An arginine stands beside a largely hydrophobic stretch of helical surface on the target, a bacterial DNA-binding transcriptional regulator of the MarR family. A 79-residue minibinder lies against this surface with its second and third helices. All structures and binding effects described here are computed predictions, and none has been measured.

Target sequence: MKEVISKLQKAFENRLRLGVMSILMVQEEVDFKFLKEKLNATDGNLASHTTALEKAGYIAIKKQFIGKKPNTTFKATAEGRQAFKEHLKALEELIKNI

Starting binder: MSKKEKLLRLLRKARKIIEDALKDGKKDEDTVSDVAYEAMQAFDGASDILIESNGKFDKEEEEAFSGLKDAFMDFFKNQ

Structure prediction before any mutation:
């Protein structure tokens, strides 16, 4: 039981990271404001967790300017999509085997 | 409301939202984000209970989770 639970992707155990990946599984590209509003997150919390997902290789972050305003957008990588699918499958297997 | 009732509510709500979106055709950013948000709430809830209850789920909870997961994956494939 504890061993199977430990197989869950650590990167997705955080609620905010789970939310970001859930959105990016179904939307190709979204910006920071969209994620913040939909996930009811603070700037710092969202920035920290998206950076963690990028370091894991699960999302790509593009930073740009639209006029004088900074704009940050996010996409899931192929690796991130696969890892998230595996996370959901692992969660289902844990639920079924208990 | 019990933990079981809360989890089942989240799972079934998320599944219904996804199924309605599939039925109407996925059209806009708000619909997709609602799907993702509600699915996230349900996945997070299942994960929390799995950790807290030391993995004690009954058949009703298993079926509800599997149904949501399948609906979410169908929605993803139809992107």
């Amino acid at each position: 039981m504890k061993e199977v639970i430990s197989k869950l992707q650590k990167a997705f155990e955080n609620r905010l990271r789970l939310g970001v990946m859930s959105i990016l599984m179904v939307q190709e590209e979204v910006d920071f404001k969209f994620l913040k509003e939909k996930l009811n997150a603070t700037d710092g919390n969202l920035a920290s967790h998206t950076t963690a997902l990028e370091k894991a290789g699960y999302i790509a972050i593009k930073k740009q300017f639209i006029g004088k305003k900074p704009n940050t957008t996010f996409k899931a990588t192929a690796e991130g999509r696969q890892a998230f699918k595996e996370h959901l499958k692992a969660l289902e297997e844990l639920i079924k085997n208990i | 409301m019990s933990k079981k009732e809360k989890l089942l509510r989240l799972l079934r709500k998320a599944r219904k939202i996804i199924e309605d979106a599939l039925k109407d055709g996925k059209k806009d950013e708000d619909t997709v984000s609602d799907v993702a948000y509600e699915a996230m709430q349900a996945f997070d809830g299942a994960s929390d209970i799995l950790i807290e209850s030391n993995g004690k789920f009954d058949k009703e909870e298993e079926e509800a989770f599997s149904g949501l997961k399948d609906a979410f994956m169908d929605f993803f494939k139809n992107q």

Introducing Ser33Ala/Phe76Ala into the starting binder greatly raises its predicted affinity. In the second helix, Ala33 gives up the serine's hydrogen bond to target Lys38 but still rests against that lysine and Phe34. In the third, Ala76 only grazes target Met25 and Val26, whereas the phenylalanine lay against Met25, Arg81 and Lys85. Binder Glu29, Asp30 and Met73 gain contacts, so the smaller side chains may let the helices settle more closely, though neither replacement can be credited alone. This candidate becomes the running best.

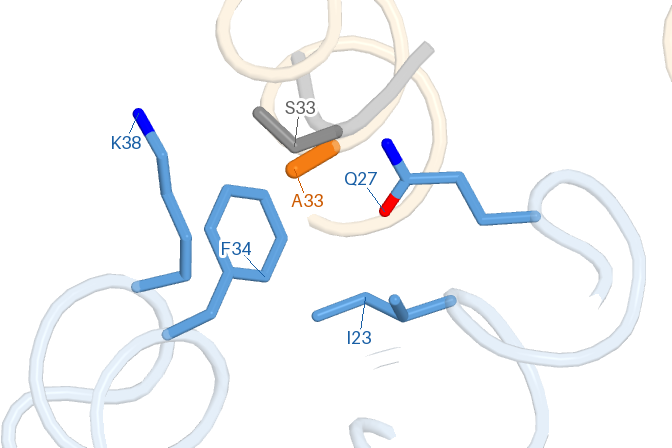
Ser33Ala near target Phe34 and Lys38, with the old side chain gray, the new one orange and target residues blue. Here and below, any dashes link polar atoms that lie close in one sampled model; a bond that most other predictions lack is treated as absent in the text.

The model suggests that Glu29Asn/Ala36Val/Phe75Tyr leaves affinity far lower than before. Each new side chain keeps its predecessor's target partners: Gln27 and Phe34 for Asn29, Ser22 and Ile23 for Val36, and Val26 for Tyr75. However, binder Asp30 loses its packing on target Lys38, and Asp34 its salt bridge to it. The branched valine may wedge the helix outward, but the three effects cannot be separated.

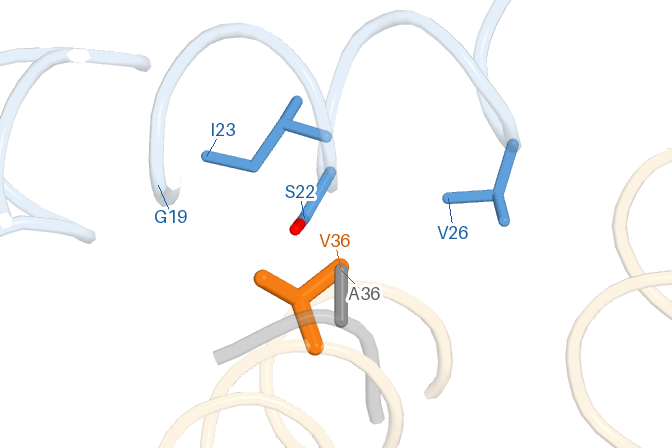
Ala36Val beside target Gly19, Ser22, Ile23 and Val26.

Introduced into the running best, Met40Trp/Lys69Trp produces a large predicted loss in binding. Binder Met40 had lain over target Leu18 and Gly19, while Lys69 touched Leu88 and formed a salt bridge with Glu92. Tryptophan adds rigid bulk at both places and cannot supply the lysine's charge. The candidate has no reliable placement on the target, so its new contacts are unknown.

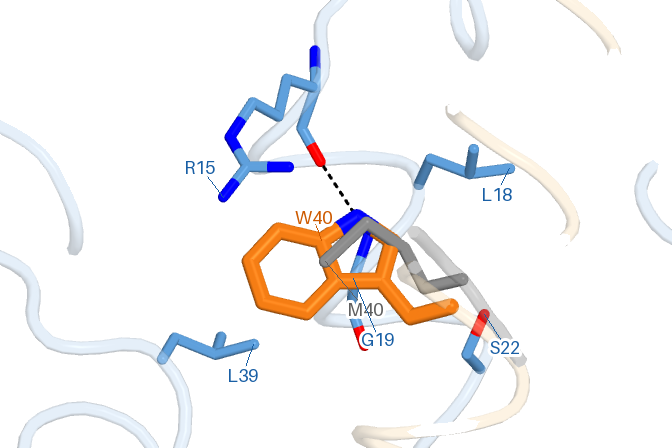
Met40Trp among target Arg15, Leu18, Gly19 and Ser22.

The expected effect of Ala36Ile/Ser47Lys/Phe65Val on affinity is strongly detrimental. No dependable complex emerges, leaving only the old contacts to reason from. Isoleucine may crowd target Ser22 and Ile23, lysine brings a charge next to Leu91, and valine probably cannot cover Leu91, Glu92 and Ile95 as the phenylalanine ring did.

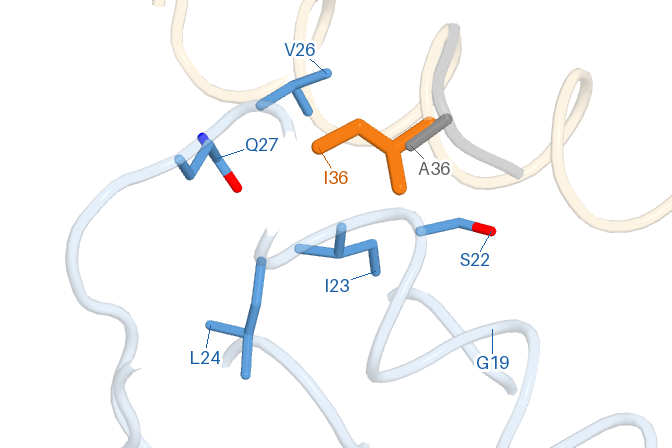
Ala36Ile, laid onto the earlier design's pose, near target Ser22, Ile23 and Val26.

Introducing Glu29Pro into the binder raises its predicted affinity. The glutamate touched target Phe34 and made a backbone hydrogen bond to Gln27; proline keeps the Phe34 contact. No new interaction explains the gain, but position 29 lies at the start of the second helix, where proline can steady the backbone, and its nonpolar ring suits an aromatic neighbour. The replacement is carried forward.

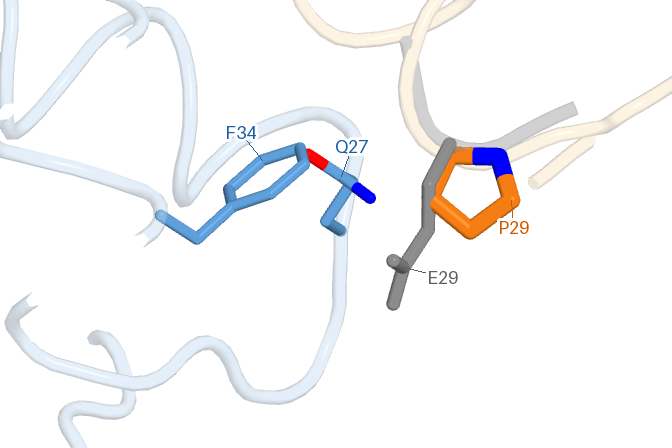
Glu29Pro next to target Gln27 and Phe34.

The model suggests that Glu62Ile leaves affinity about where it was. In the binder's third helix, either side chain lies against target Ile95 and Lys96, which suggests that this contact does not depend on a negative charge. The running best retains Glu62.

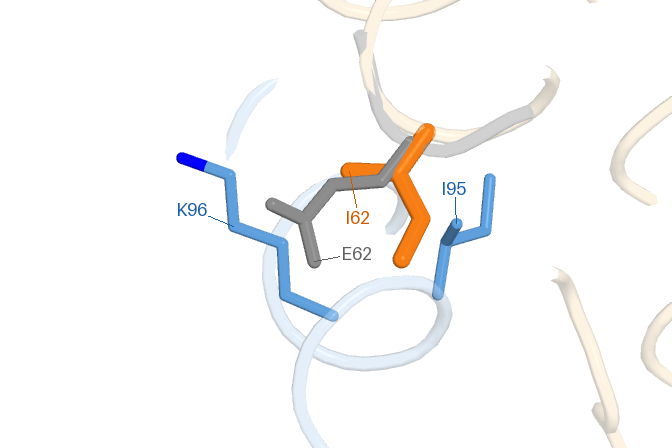
Glu62Ile alongside target Ile95 and Lys96.

Introduced into the running best, Lys69Glu produces a large loss in predicted binding. The glutamate still touches target Leu88, but the lysine's salt bridge to target Glu92 gives way to two negative charges close together. Lost attraction and added repulsion are the likely causes, and the tryptophan tried here earlier also lacked the positive charge.

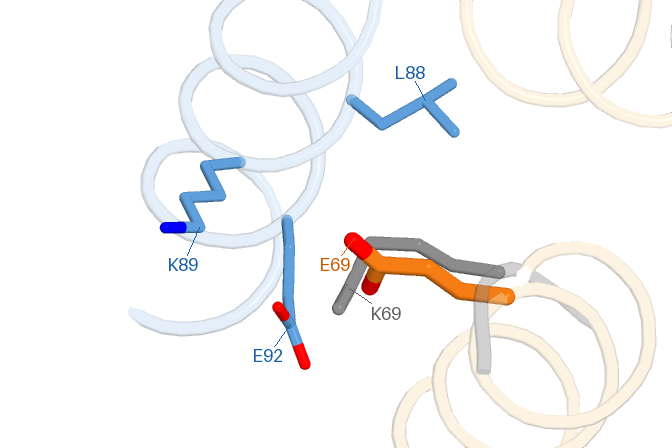
Lys69Glu with target Leu88, Lys89 and Glu92.

For Met40Ser, essentially no effect on affinity is expected. Methionine reached target Arg15, Leu18, Gly19 and Ser22, whereas serine reaches only Leu18. Binder Gln41 loses its hydrogen bond to Arg15 and Met73 leaves Met25, but Ala33 and Asp34 gain packing on target Ile23 and Lys38, perhaps in compensation. Met40 stays, although its size appears dispensable.

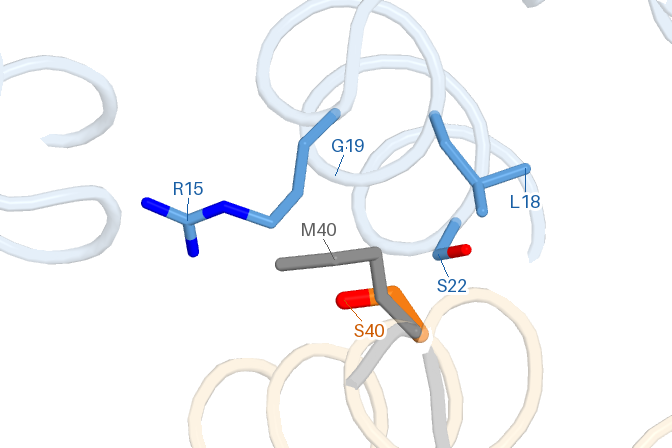
Met40Ser facing target Arg15, Leu18, Gly19 and Ser22.

Introducing Phe65Trp into the binder sharply lowers its predicted affinity. The larger ring keeps target Leu91, Glu92 and Ile95 and adds Leu88, while binder Gln41 loses its hydrogen bond to target Arg15. That bond also disappeared with Met40Ser at no net cost, so the contacts explain little. Since valine here also belonged to a poorer candidate, phenylalanine may simply be the best-fitting size.

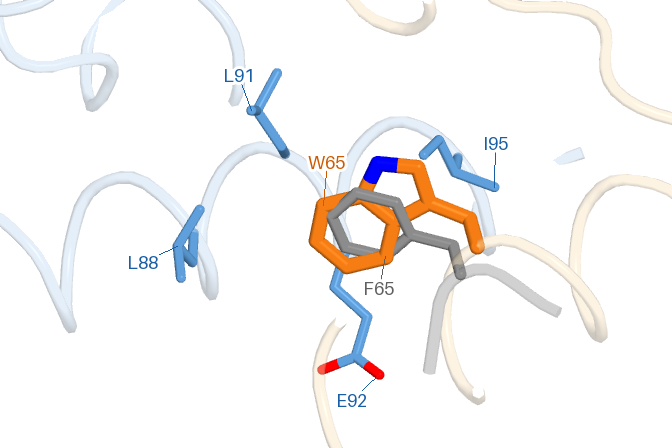
Phe65Trp against target Leu88, Leu91, Glu92 and Ile95.

The model suggests that Ala36Phe/Glu62Asp/Ser66Asn leaves affinity much lower than before, with no trustworthy binding arrangement. Aspartate shortens the side chain that met target Ile95 and Lys96, and asparagine replaces a serine that hydrogen-bonded to Glu92. Phenylalanine must fit where alanine met target Ser22 and Ile23. Valine, isoleucine and phenylalanine at binder position 36 have each accompanied a large loss, which points to tight space, although none was tested alone.

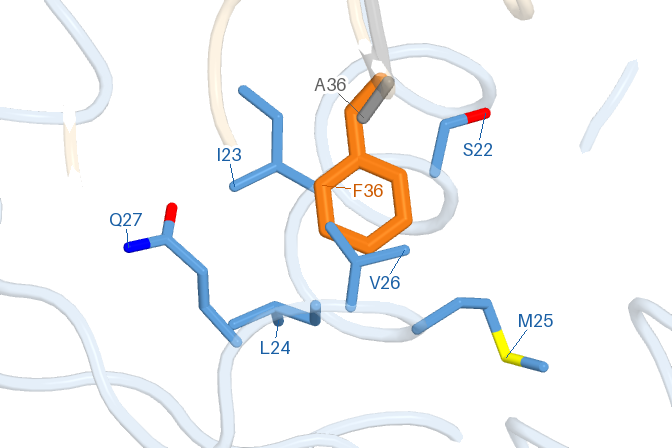
Ala36Phe, superimposed on the earlier design's pose, near target Ser22, Ile23 and Val26.

Introduced into the running best, Tyr37Phe/Ser66Glu produces a predicted loss in binding. Phe37 still touches target Leu39 but lacks the hydroxyl that hydrogen-bonded to Arg15, and binder Asp44 loses its salt bridge to the same arginine. Glu66 meanwhile puts a like charge beside target Glu92, where serine offered a hydrogen bond. Either disturbance could be responsible.

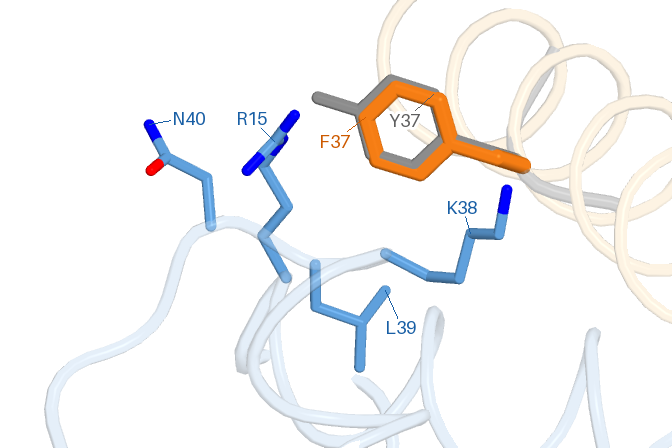
Tyr37Phe near target Arg15, Lys38 and Leu39.

The computed effect of Asp30Asn/Glu62Asp/Ala76Val on affinity is severely detrimental. Asn30 offers target Lys38 only a hydrogen bond in place of a salt bridge, Asp62 keeps Ile95 but no longer reaches Lys96, and Val76 stays against Met25. The whole binder shifts, pulling Met40 and Gln41 from target Arg15 and Phe43 from Phe84. Weaker charge pairing and extra bulk at position 76 are both plausible causes.

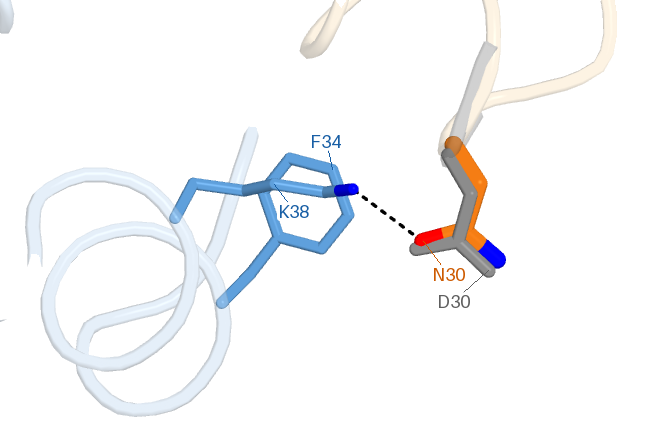
Asp30Asn beside target Phe34 and Lys38.

Introducing Leu50Trp into the binder greatly lowers its predicted affinity. Leucine, late in the second helix, rested on target Leu94; tryptophan also reaches Met1 and Ile95. Binder Ser66 and Phe72 gain contacts with target Lys96 and Leu88, but Gln41, Phe43 and Met73 lose theirs with Arg15, Phe84 and Met25. The bulky ring seems to buy local contact at the expense of the fit elsewhere.

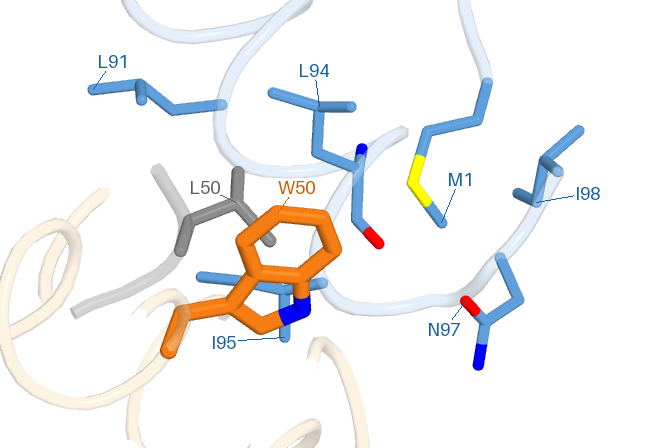
Leu50Trp among target Met1, Leu94, Ile95 and Ile98.

The model suggests that Asp30Met/Ser66Arg leaves affinity far below that of the running best. Met30 lies against target Phe34 and Lys38 but cannot form the aspartate's salt bridge. Arg66 touches target Glu92 without keeping the serine's hydrogen bond or forming a salt bridge, despite the opposite charges. Both positions thus trade a specific polar interaction for simple packing, which may account for the loss.

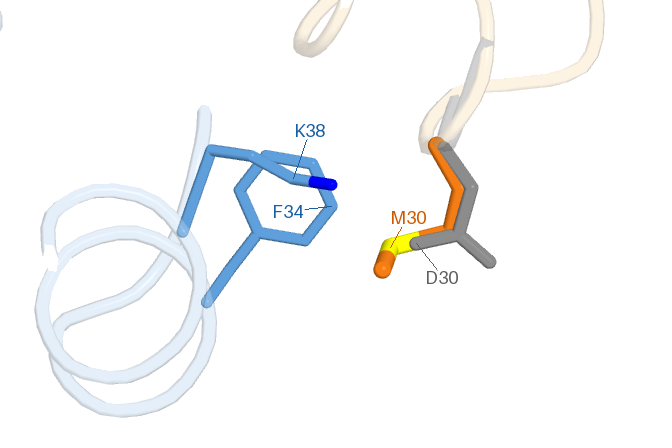
Asp30Met next to target Phe34 and Lys38.

Introduced into the running best, Phe72Tyr produces a loss in computed binding. This third-helix ring sat among target Ser22, Met25, Val26 and Phe84. Tyrosine hydrogen-bonds to the Ser22 backbone and also touches Leu88, yet binder Gln41, Phe43 and Met73 lose contact with target Arg15, Phe84 and Met25. Making room for a hydroxyl in this mostly nonpolar patch probably costs more than the bond returns.

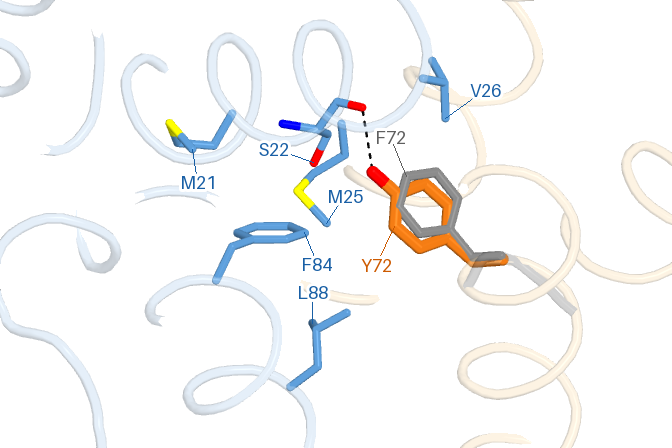
Phe72Tyr with target Ser22, Met25, Val26, Phe84 and Leu88.

The expected effect of Gln41Glu/Ser47Gln/Ile51Leu on affinity is beneficial. All three lie in the binder's second helix. Glu41 turns a hydrogen bond with target Arg15 into a salt bridge. Gln47 keeps the serine's contact with target Leu91 and is long enough to hydrogen-bond to His87 and the backbone of Phe12. Leu51 meets target Ile5, whereas isoleucine had no steady partner. Each may contribute, and they are carried forward together.

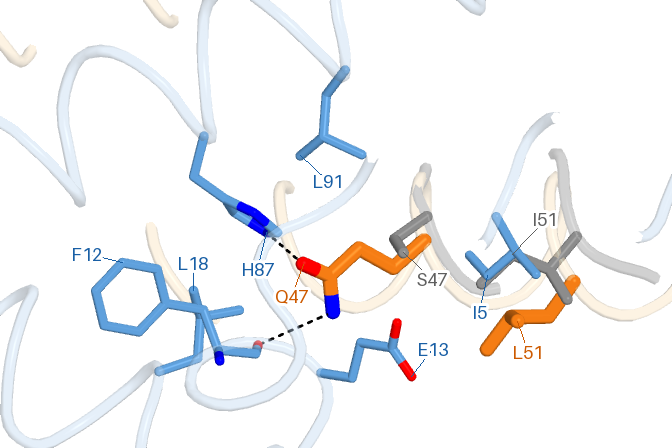
Ser47Gln and Ile51Leu near target Ile5, Phe12, His87 and Leu91.

This last candidate is the best overall. It differs from the start by Glu29Pro/Ser33Ala/Gln41Glu/Ser47Gln/Ile51Leu/Phe76Ala, has a confidently modelled interface, and is predicted to bind far better.

Final binder: MSKKEKLLRLLRKARKIIEDALKDGKKDPDTVADVAYEAMEAFDGAQDILLESNGKFDKEEEEAFSGLKDAFMDFAKNQ

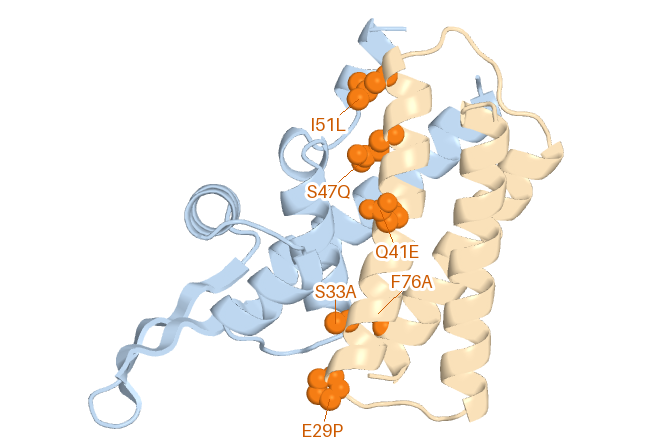
The final complex, with the target pale blue, the binder pale orange and the side chains that differ from the start as orange spheres.

The predictions favor a binder that answers the target's charges. Target Arg15 is met by binder Glu41, Asp44 and the Tyr37 hydroxyl, Lys38 by Asp30 and Asp34, and Glu92 by Lys69 and Ser66. The positive charge at 69 has the most direct support, and acidic side chains facing Glu92 are best avoided.

Between these anchors, the predictions favor a close nonpolar fit: binder Phe43, Phe65 and Phe72 on the target surface formed by Met25, Val26, Phe84, Leu88, Leu91 and Ile95, and leucines at 50 and 51 against Leu94 and Ile5. Proline suits position 29. On the evidence of combined replacements, alanine suits 33, 36 and 76, and a long, neutral hydrogen-bonding side chain suits 47. Position 40 tolerates serine, and 62 isoleucine. Tryptophan at 50 or 65, tyrosine at 72 and probably anything larger than alanine at 36 should be avoided, since on this target a bigger side chain can make more contact and still weaken predicted binding.